Mutations in a nanobody designed against an ACT domain-containing protein

Target, an ACT domain-containing protein from Planctomycetaceae: MQVDIQRQLSIAIENQPGRLGQVGRLLAGRNIHIRAFSVIDNVEQGMVRLVTDNPTATREALTGAGLPVVEAEVVVLEMTDGVGNLATVGEALAKADINIEYAYASTAERGRPAMLILKTAYPAATRDALAQTQELS

Starting nanobody, numbered sequentially: QVQLVESGGGLVQAGGSLRLSCAASGINISYFDMGWYRQAPGKERELVAGISYSDGSTYYADSVKGRFTISRDNAKNTVYLQMNSLKPEDTAVYYCAALFKDLDLPLYWGQGTQVTVSS

Here is the predicted structure of the unmutated complex.
Amino acid sequence: MQVDIQRQLSIAIENQPGRLGQVGRLLAGRNIHIRAFSVIDNVEQGMVRLVTDNPTATREALTGAGLPVVEAEVVVLEMTDGVGNLATVGEALAKADINIEYAYASTAERGRPAMLILKTAYPAATRDALAQTQELS
Amino acid sequence: QVQLVESGGGLVQAGGSLRLSCAASGINISYFDMGWYRQAPGKERELVAGISYSDGSTYYADSVKGRFTISRDNAKNTVYLQMNSLKPEDTAVYYCAALFKDLDLPLYWGQGTQVTVSS
Repeated sequence: MQVDIQRQLSIAIENQPGRLGQVGRLLAGRNIHIRAFSVIDNVEQGMVRLVTDNPTATREALTGAGLPVVEAEVVVLEMTDGVGNLATVGEALAKADINIEYAYASTAERGRPAMLILKTAYPAATRDALAQTQELS
Repeated sequence: QVQLVESGGGLVQAGGSLRLSCAASGINISYFDMGWYRQAPGKERELVAGISYSDGSTYYADSVKGRFTISRDNAKNTVYLQMNSLKPEDTAVYYCAALFKDLDLPLYWGQGTQVTVSS
């Protein structure tokens, strides 16, 4: 089990066909791999959250295309196969009195484990609480 | 660093031909619409030819239709402009560009290559 703090990059997109694909194409053209993403629709606009293999290059590509970027720290947990992993994560963070503001996941891809991405107010404490949890490995 | 480097320009007599090349680095052109623009002295930069990333469909300005051909070689990360039956009016600096959003918004530009057509 690996747990780490990573940069999440968020952008607003117009709620129109093709906008997410355009972002994907921009990053793929720069050889940037999207490790995980989440799309949230807020009434008038969509928000896209991105975790990539090169957050500095991602910010440069997005801002160069006229897309303002907001960054946040997120905790990324690489998961092994195991029933109840989400329950274990939730219980560990509850014990540490850490609220999960939101979370999203990716599936395993070509020998990479699945990932759980967690946004909390306390990323270092979140990382440490999860690193001490033996049941997740 | 994204770089587009044009080559193949020069001096040619009217009726002659030139082939321009645009070598890209820092981007994979297979993900972008690509275009050739030109700018004559005292004039605005204009799109001369374009090629779509998705299906390879092409666009040509009316002034060059039938004489110019855009093509790409994704394996070499290079775009070409074959210019035939050149006229003195084709004299300009030619620029390669990578386009975003299919809305004719150039993101990356080359430095340009001079084409001069003598009468």

All structures and binding outcomes below are computational predictions, not measurements.

1. The combination of F32W (CDR1) with F100L and D102L (CDR3) was predicted to be strongly deleterious. F32 had packed against target G29 and F100 against target Q22, L26 and A65, while D102 had no stable contact. The variant could not be docked reliably, and no single mutation could be blamed. The starting design remained the template.

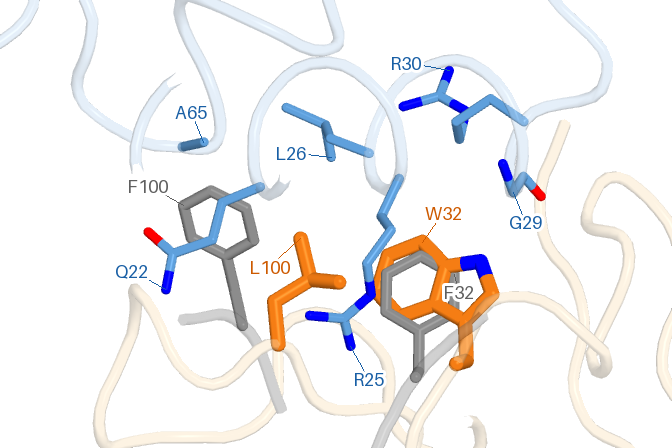
F100L and F32W near target Q22, R25, L26, G29, R30 and A65, with old side chains gray, new ones orange and target residues blue. Dashes in these pictures mark polar contacts in a single prediction; some don't hold up in repeat predictions, and the text doesn't count them.

2. Y31N (CDR1) with D102Q gave a much poorer predicted binder, and the template was unchanged. Y31 had made a backbone hydrogen bond to target R25 and lain against R25, A28 and G29. The variant's placement was uncertain, possibly because asparagine covers far less of this helix than an aromatic ring does.

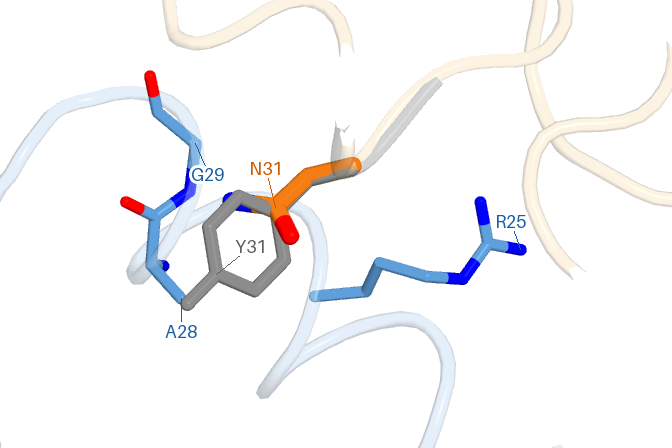
Y31N laid onto the earlier design's pose, with target R25, A28 and G29.

3. I27L, in CDR1, was predicted to be beneficial and was carried into the template. Both isoleucine and leucine only grazed target G29 and R30, so the contacts did not explain the gain. Moving the side-chain branch away from the backbone may have suited the loop's shape.

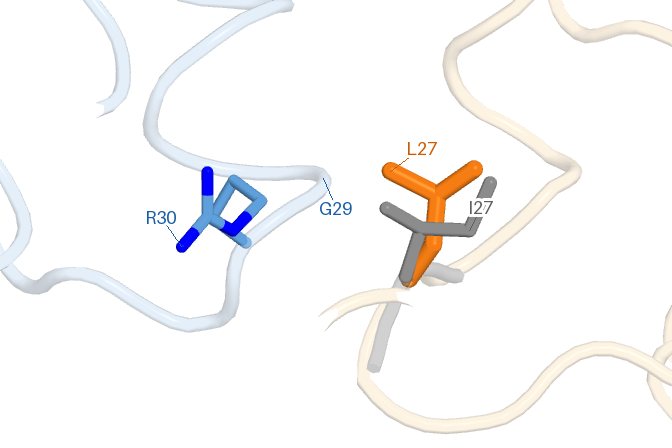
I27L beside target G29 and R30.

4. G26S and F32Y (CDR1) with Y108F (CDR3) were predicted to be highly deleterious and were discarded. In the template, G26 skimmed target G29 and R30, F32 rested on target L26 and G29, and Y108 hydrogen-bonded to target R30. No reliable complex emerged. Removing the hydroxyl at 108 or adding one at 32 could each have contributed.

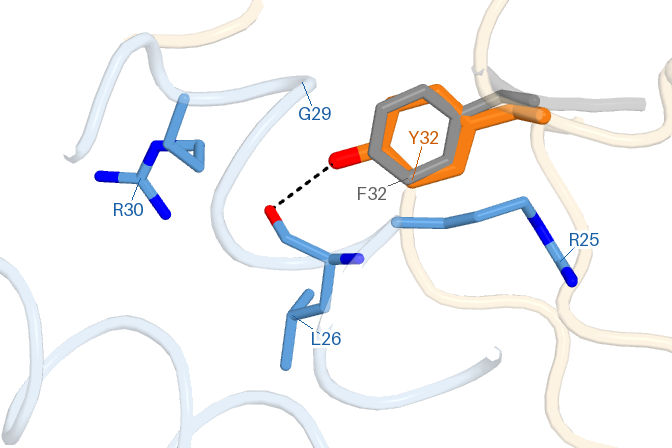
F32Y with target R25, L26, G29 and R30.

5. Y31N alone made a far poorer predicted binder and was not kept. The tyrosine's contacts with target R25, A28 and G29 gave way to an uncertain binding mode. This mutation therefore sufficed to disrupt the modelled complex, suggesting that the ring's broad surface mattered.

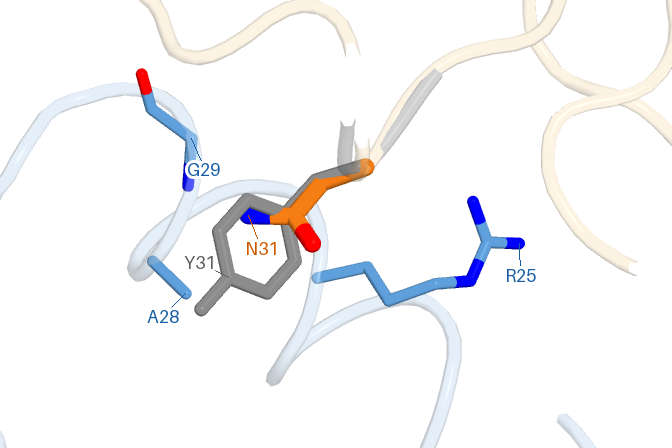
Y31N superposed on the earlier design's pose, beside target R25, A28 and G29.

6. Pairing F100I with L105K in CDR3 produced a better predicted binder, which became the template. F100 had by now packed only against target L26, whereas I100 reached Q22, R25 and L26. Neither residue at 105 made a stable contact. Target R25 exchanged its hydrogen bond with binder Y53 (CDR2) for a salt bridge with binder D33 (CDR1). Broader packing and charge pairing may have helped, but the two mutations were not separated.

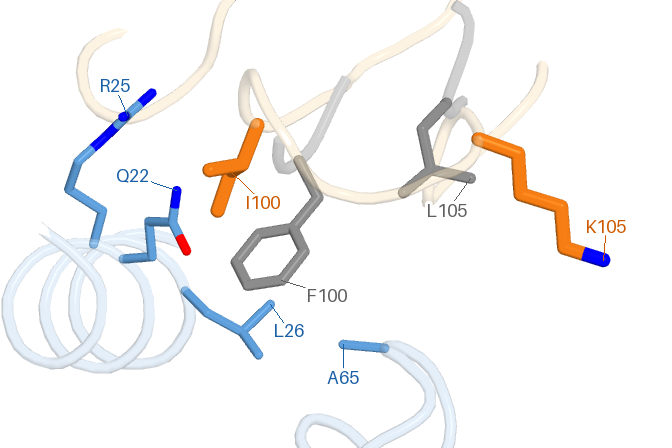
F100I and L105K with target Q22, R25, L26 and A65.

7. I100F with K101L, both in CDR3, was predicted to be deleterious, and the template stood. Phenylalanine kept the packing against target R25 and L26 but not Q22, and L101 lacked the backbone hydrogen bond that K101 had made to Q22. Target R25 returned from binder D33 to Y53. Losing the Q22 contacts and the salt bridge plausibly accounted for the decline.

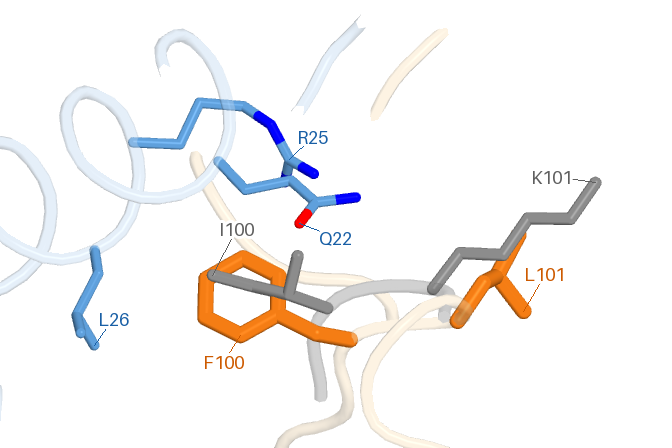
I100F and K101L near target Q22, R25 and L26.

8. Y108K was predicted to be strongly deleterious and was dropped. The tyrosine had hydrogen-bonded to target R30, whereas lysine found no lasting partner, perhaps because it brought a positive charge toward the arginine. Target R25 again traded its salt bridge with binder D33 for the Y53 hydrogen bond.

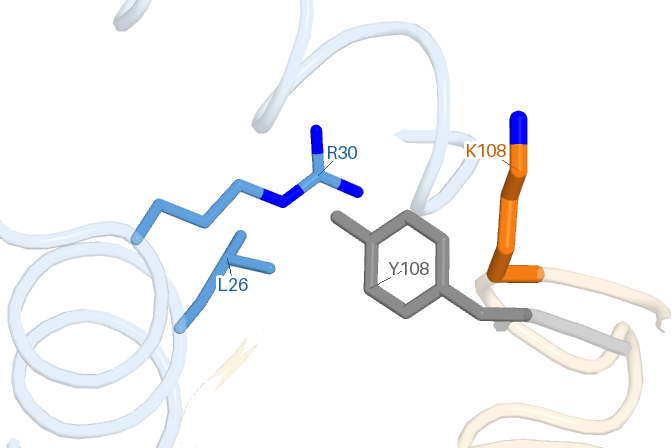
Y108K with target L26 and R30.

9. The CDR1 pair L27R and D33F yielded a much poorer predicted binder, leaving the template in place. L27 had lightly brushed target G29 and R30, and D33 had formed the salt bridge with target R25. The variant had no dependable docked position. It had lost an acid and gained a base while facing two arginines, a likely electrostatic mismatch.

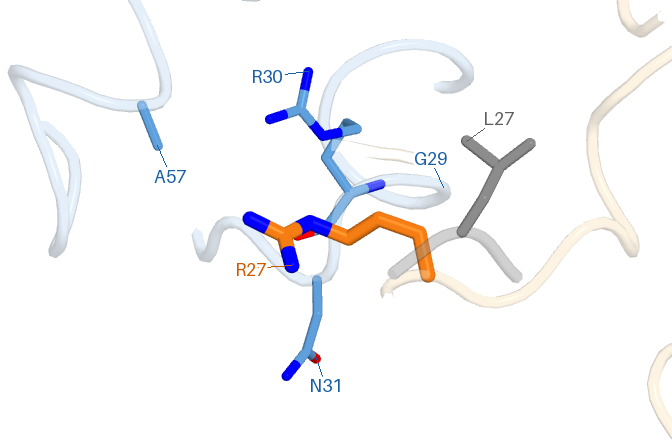
L27R laid onto the earlier design's pose, with target G29, R30, N31 and A57.

10. F32A was predicted to be severely deleterious and was not retained. The phenyl ring had covered target L26 and G29, and without it the complex could not be modelled with confidence. Glycine leaves a flat patch on a helix, which alanine was probably too small to cover.

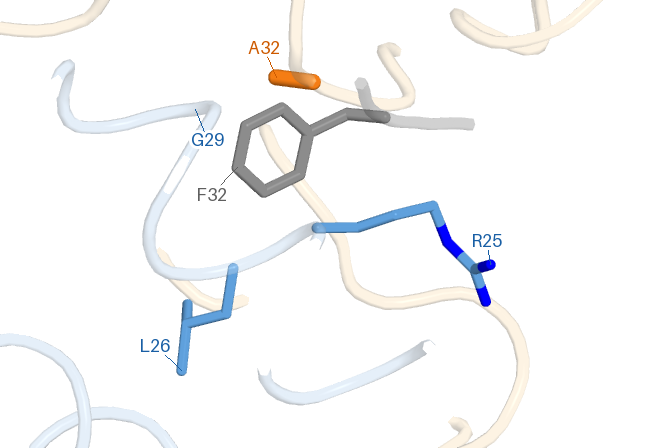
F32A opposite target R25, L26 and G29.

11. Combining L27Q with K101S resulted in a far poorer predicted binder, so neither was adopted. L27 had made glancing contact with target G29 and R30, and K101 a backbone hydrogen bond to target Q22. The variant's orientation was unresolved. Serine could in principle keep a backbone bond, so the contacts offered no clear cause.

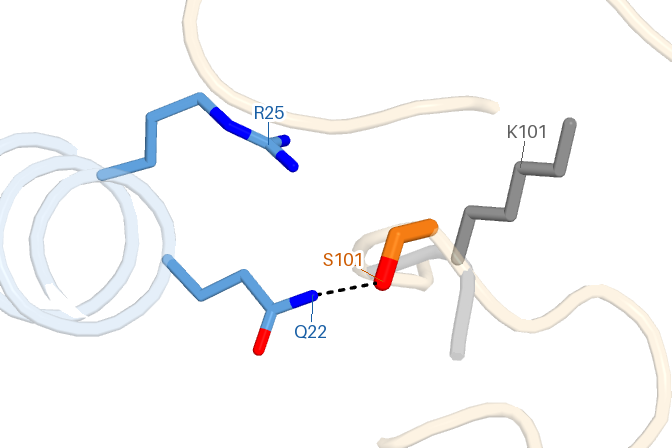
K101S near target Q22 and R25.

12. I100F, K101L and P106I, all in CDR3, were together predicted to be beneficial and formed the new template. F100 packed against target Q22, R25 and L26, as I100 had. The bond from binder 101 to Q22, the D33 salt bridge and the F32 contact with target L26 were lost. In exchange, binder D102 packed against Q22 and formed a salt bridge with R25, which also regained the Y53 hydrogen bond. Only P106I distinguished this variant from variant 7. Since neither residue at 106 contacted the target steadily, replacing the rigid proline probably let CDR3 bring D102 into position.

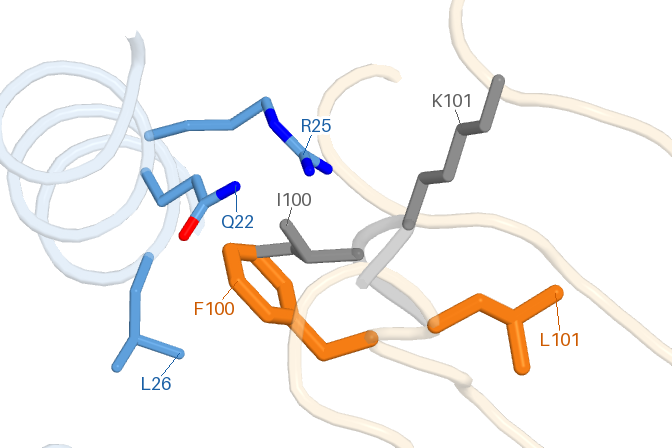
I100F and K101L with target Q22, R25 and L26.

13. F32Q gave a much poorer predicted binder and was set aside. Phenylalanine had packed against target G29, whereas glutamine only skimmed R25 and G29. Binder L27 gained contact with target G29, and F100 shifted from target R25 toward A65, while D102 lost its packing and hydrogen bond with target Q22. A flexible polar side chain apparently could not seat the binder as the ring had.

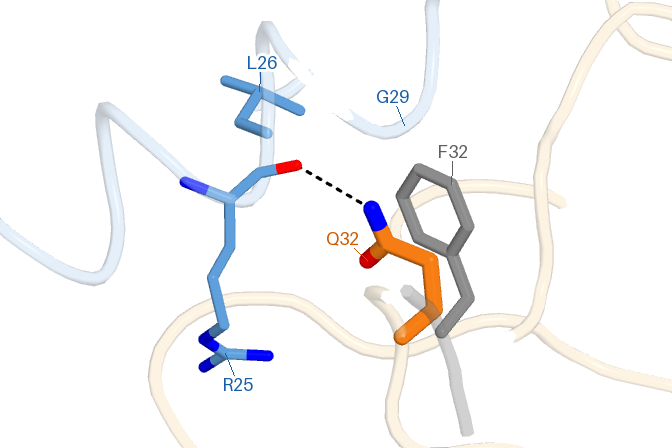
F32Q beside target R25, L26 and G29.

14. The CDR3 mutations D102G and K105T were predicted to be strongly deleterious, and the template was retained. D102 had packed and hydrogen-bonded with target Q22 and paired with R25, and K105 had come to rest on target A65. Neither replacement kept a stable contact. Loss of the carboxylate was a likely cause, although it was not isolated.

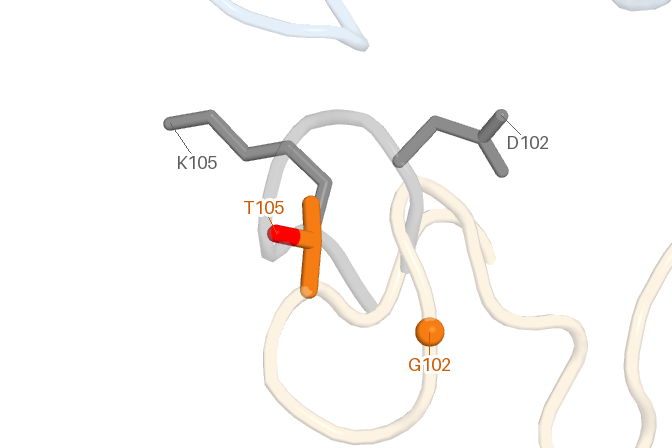
D102G and K105T, with the old binder laid onto the new pose and no target residue close enough to draw.

15. N28T (CDR1) with I106P made a far poorer predicted binder and was not carried forward. Threonine preserved asparagine's packing and backbone-to-backbone hydrogen bond with target G29, and position 106 stayed clear of the target. Binder F32, L101 and L107 gained packing against target L26, Q22 and G64, respectively, but D102 lost its hold on both Q22 and R25. This fitted the idea that proline kept D102 out of position, though N28T may have contributed.

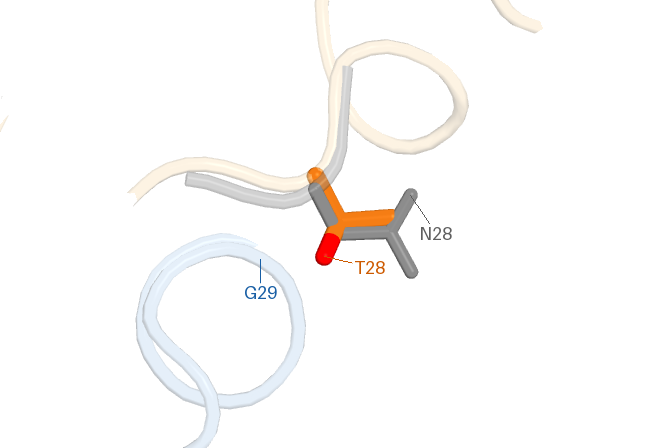
N28T beside target G29.

16. L27I, L103R (CDR3) and Y108Q were jointly predicted to be highly deleterious and were discarded. I27 grazed only target G29, where leucine had also reached R30. R103 lost leucine's faint contacts with target Q22, A65 and L67, and Q108 lost tyrosine's packing and hydrogen bond with R30. Binder F32 and L107 gained contact with target L26, but F100 moved from R25 toward A65, and D102 released Q22. The loss at R30 echoed variant 8, although the individual effects were unresolved.

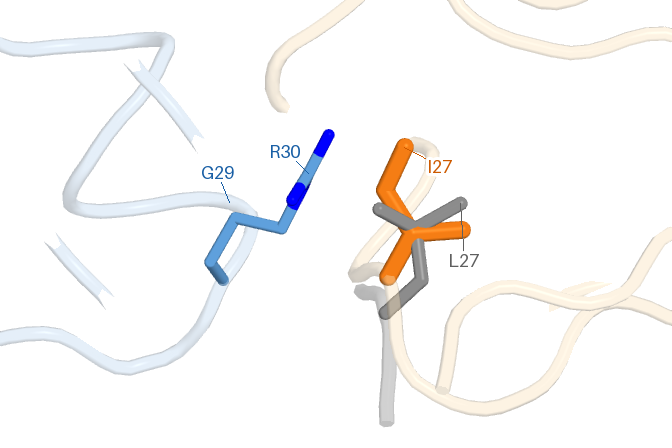
L27I with target G29 and R30.

Variant 12 was the best design overall and a far better predicted binder than the start, with a moderately confident interface. It carried I27L, K101L, L105K and P106I, with position 100 back at phenylalanine.

Final design: QVQLVESGGGLVQAGGSLRLSCAASGLNISYFDMGWYRQAPGKERELVAGISYSDGSTYYADSVKGRFTISRDNAKNTVYLQMNSLKPEDTAVYYCAALFLDLDKILYWGQGTQVTVSS

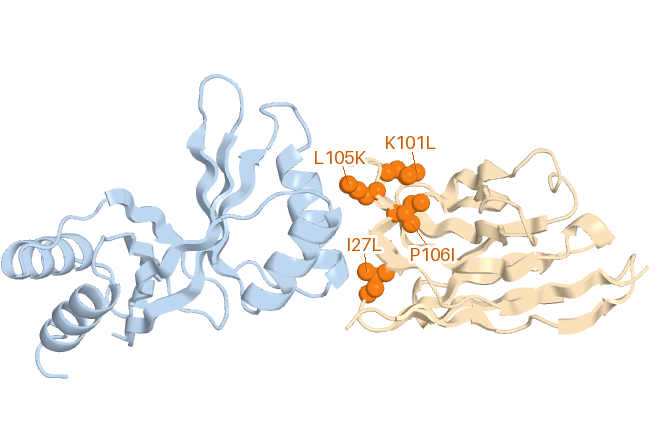
The final complex, with the target pale blue, the binder pale orange and side chains differing from the start as orange spheres.

The predictions favored a binder that covered the target's Q22–R30 helical face with large nonpolar surfaces and gave its arginines polar partners. Binder Y31 and F32 supplied rings over target A28 and G29, beside the N28 backbone bond, and phenylalanine or isoleucine at binder 100 covered target Q22, R25 and L26. Target R25 was best served by an acid, binder D102, together with the Y53 hydrogen bond. Target R30 favored tyrosine at binder 108, with framework V2 alongside, while binder K105 and L107 rested on target A65. Away from the main contacts, leucine was preferred at binder 27, as was isoleucine over proline at 106 in the final CDR3. The predictions argued against small or polar replacements for the rings at 31 and 32, replacing Y108, and removing acids or adding positive charge opposite the target's arginines.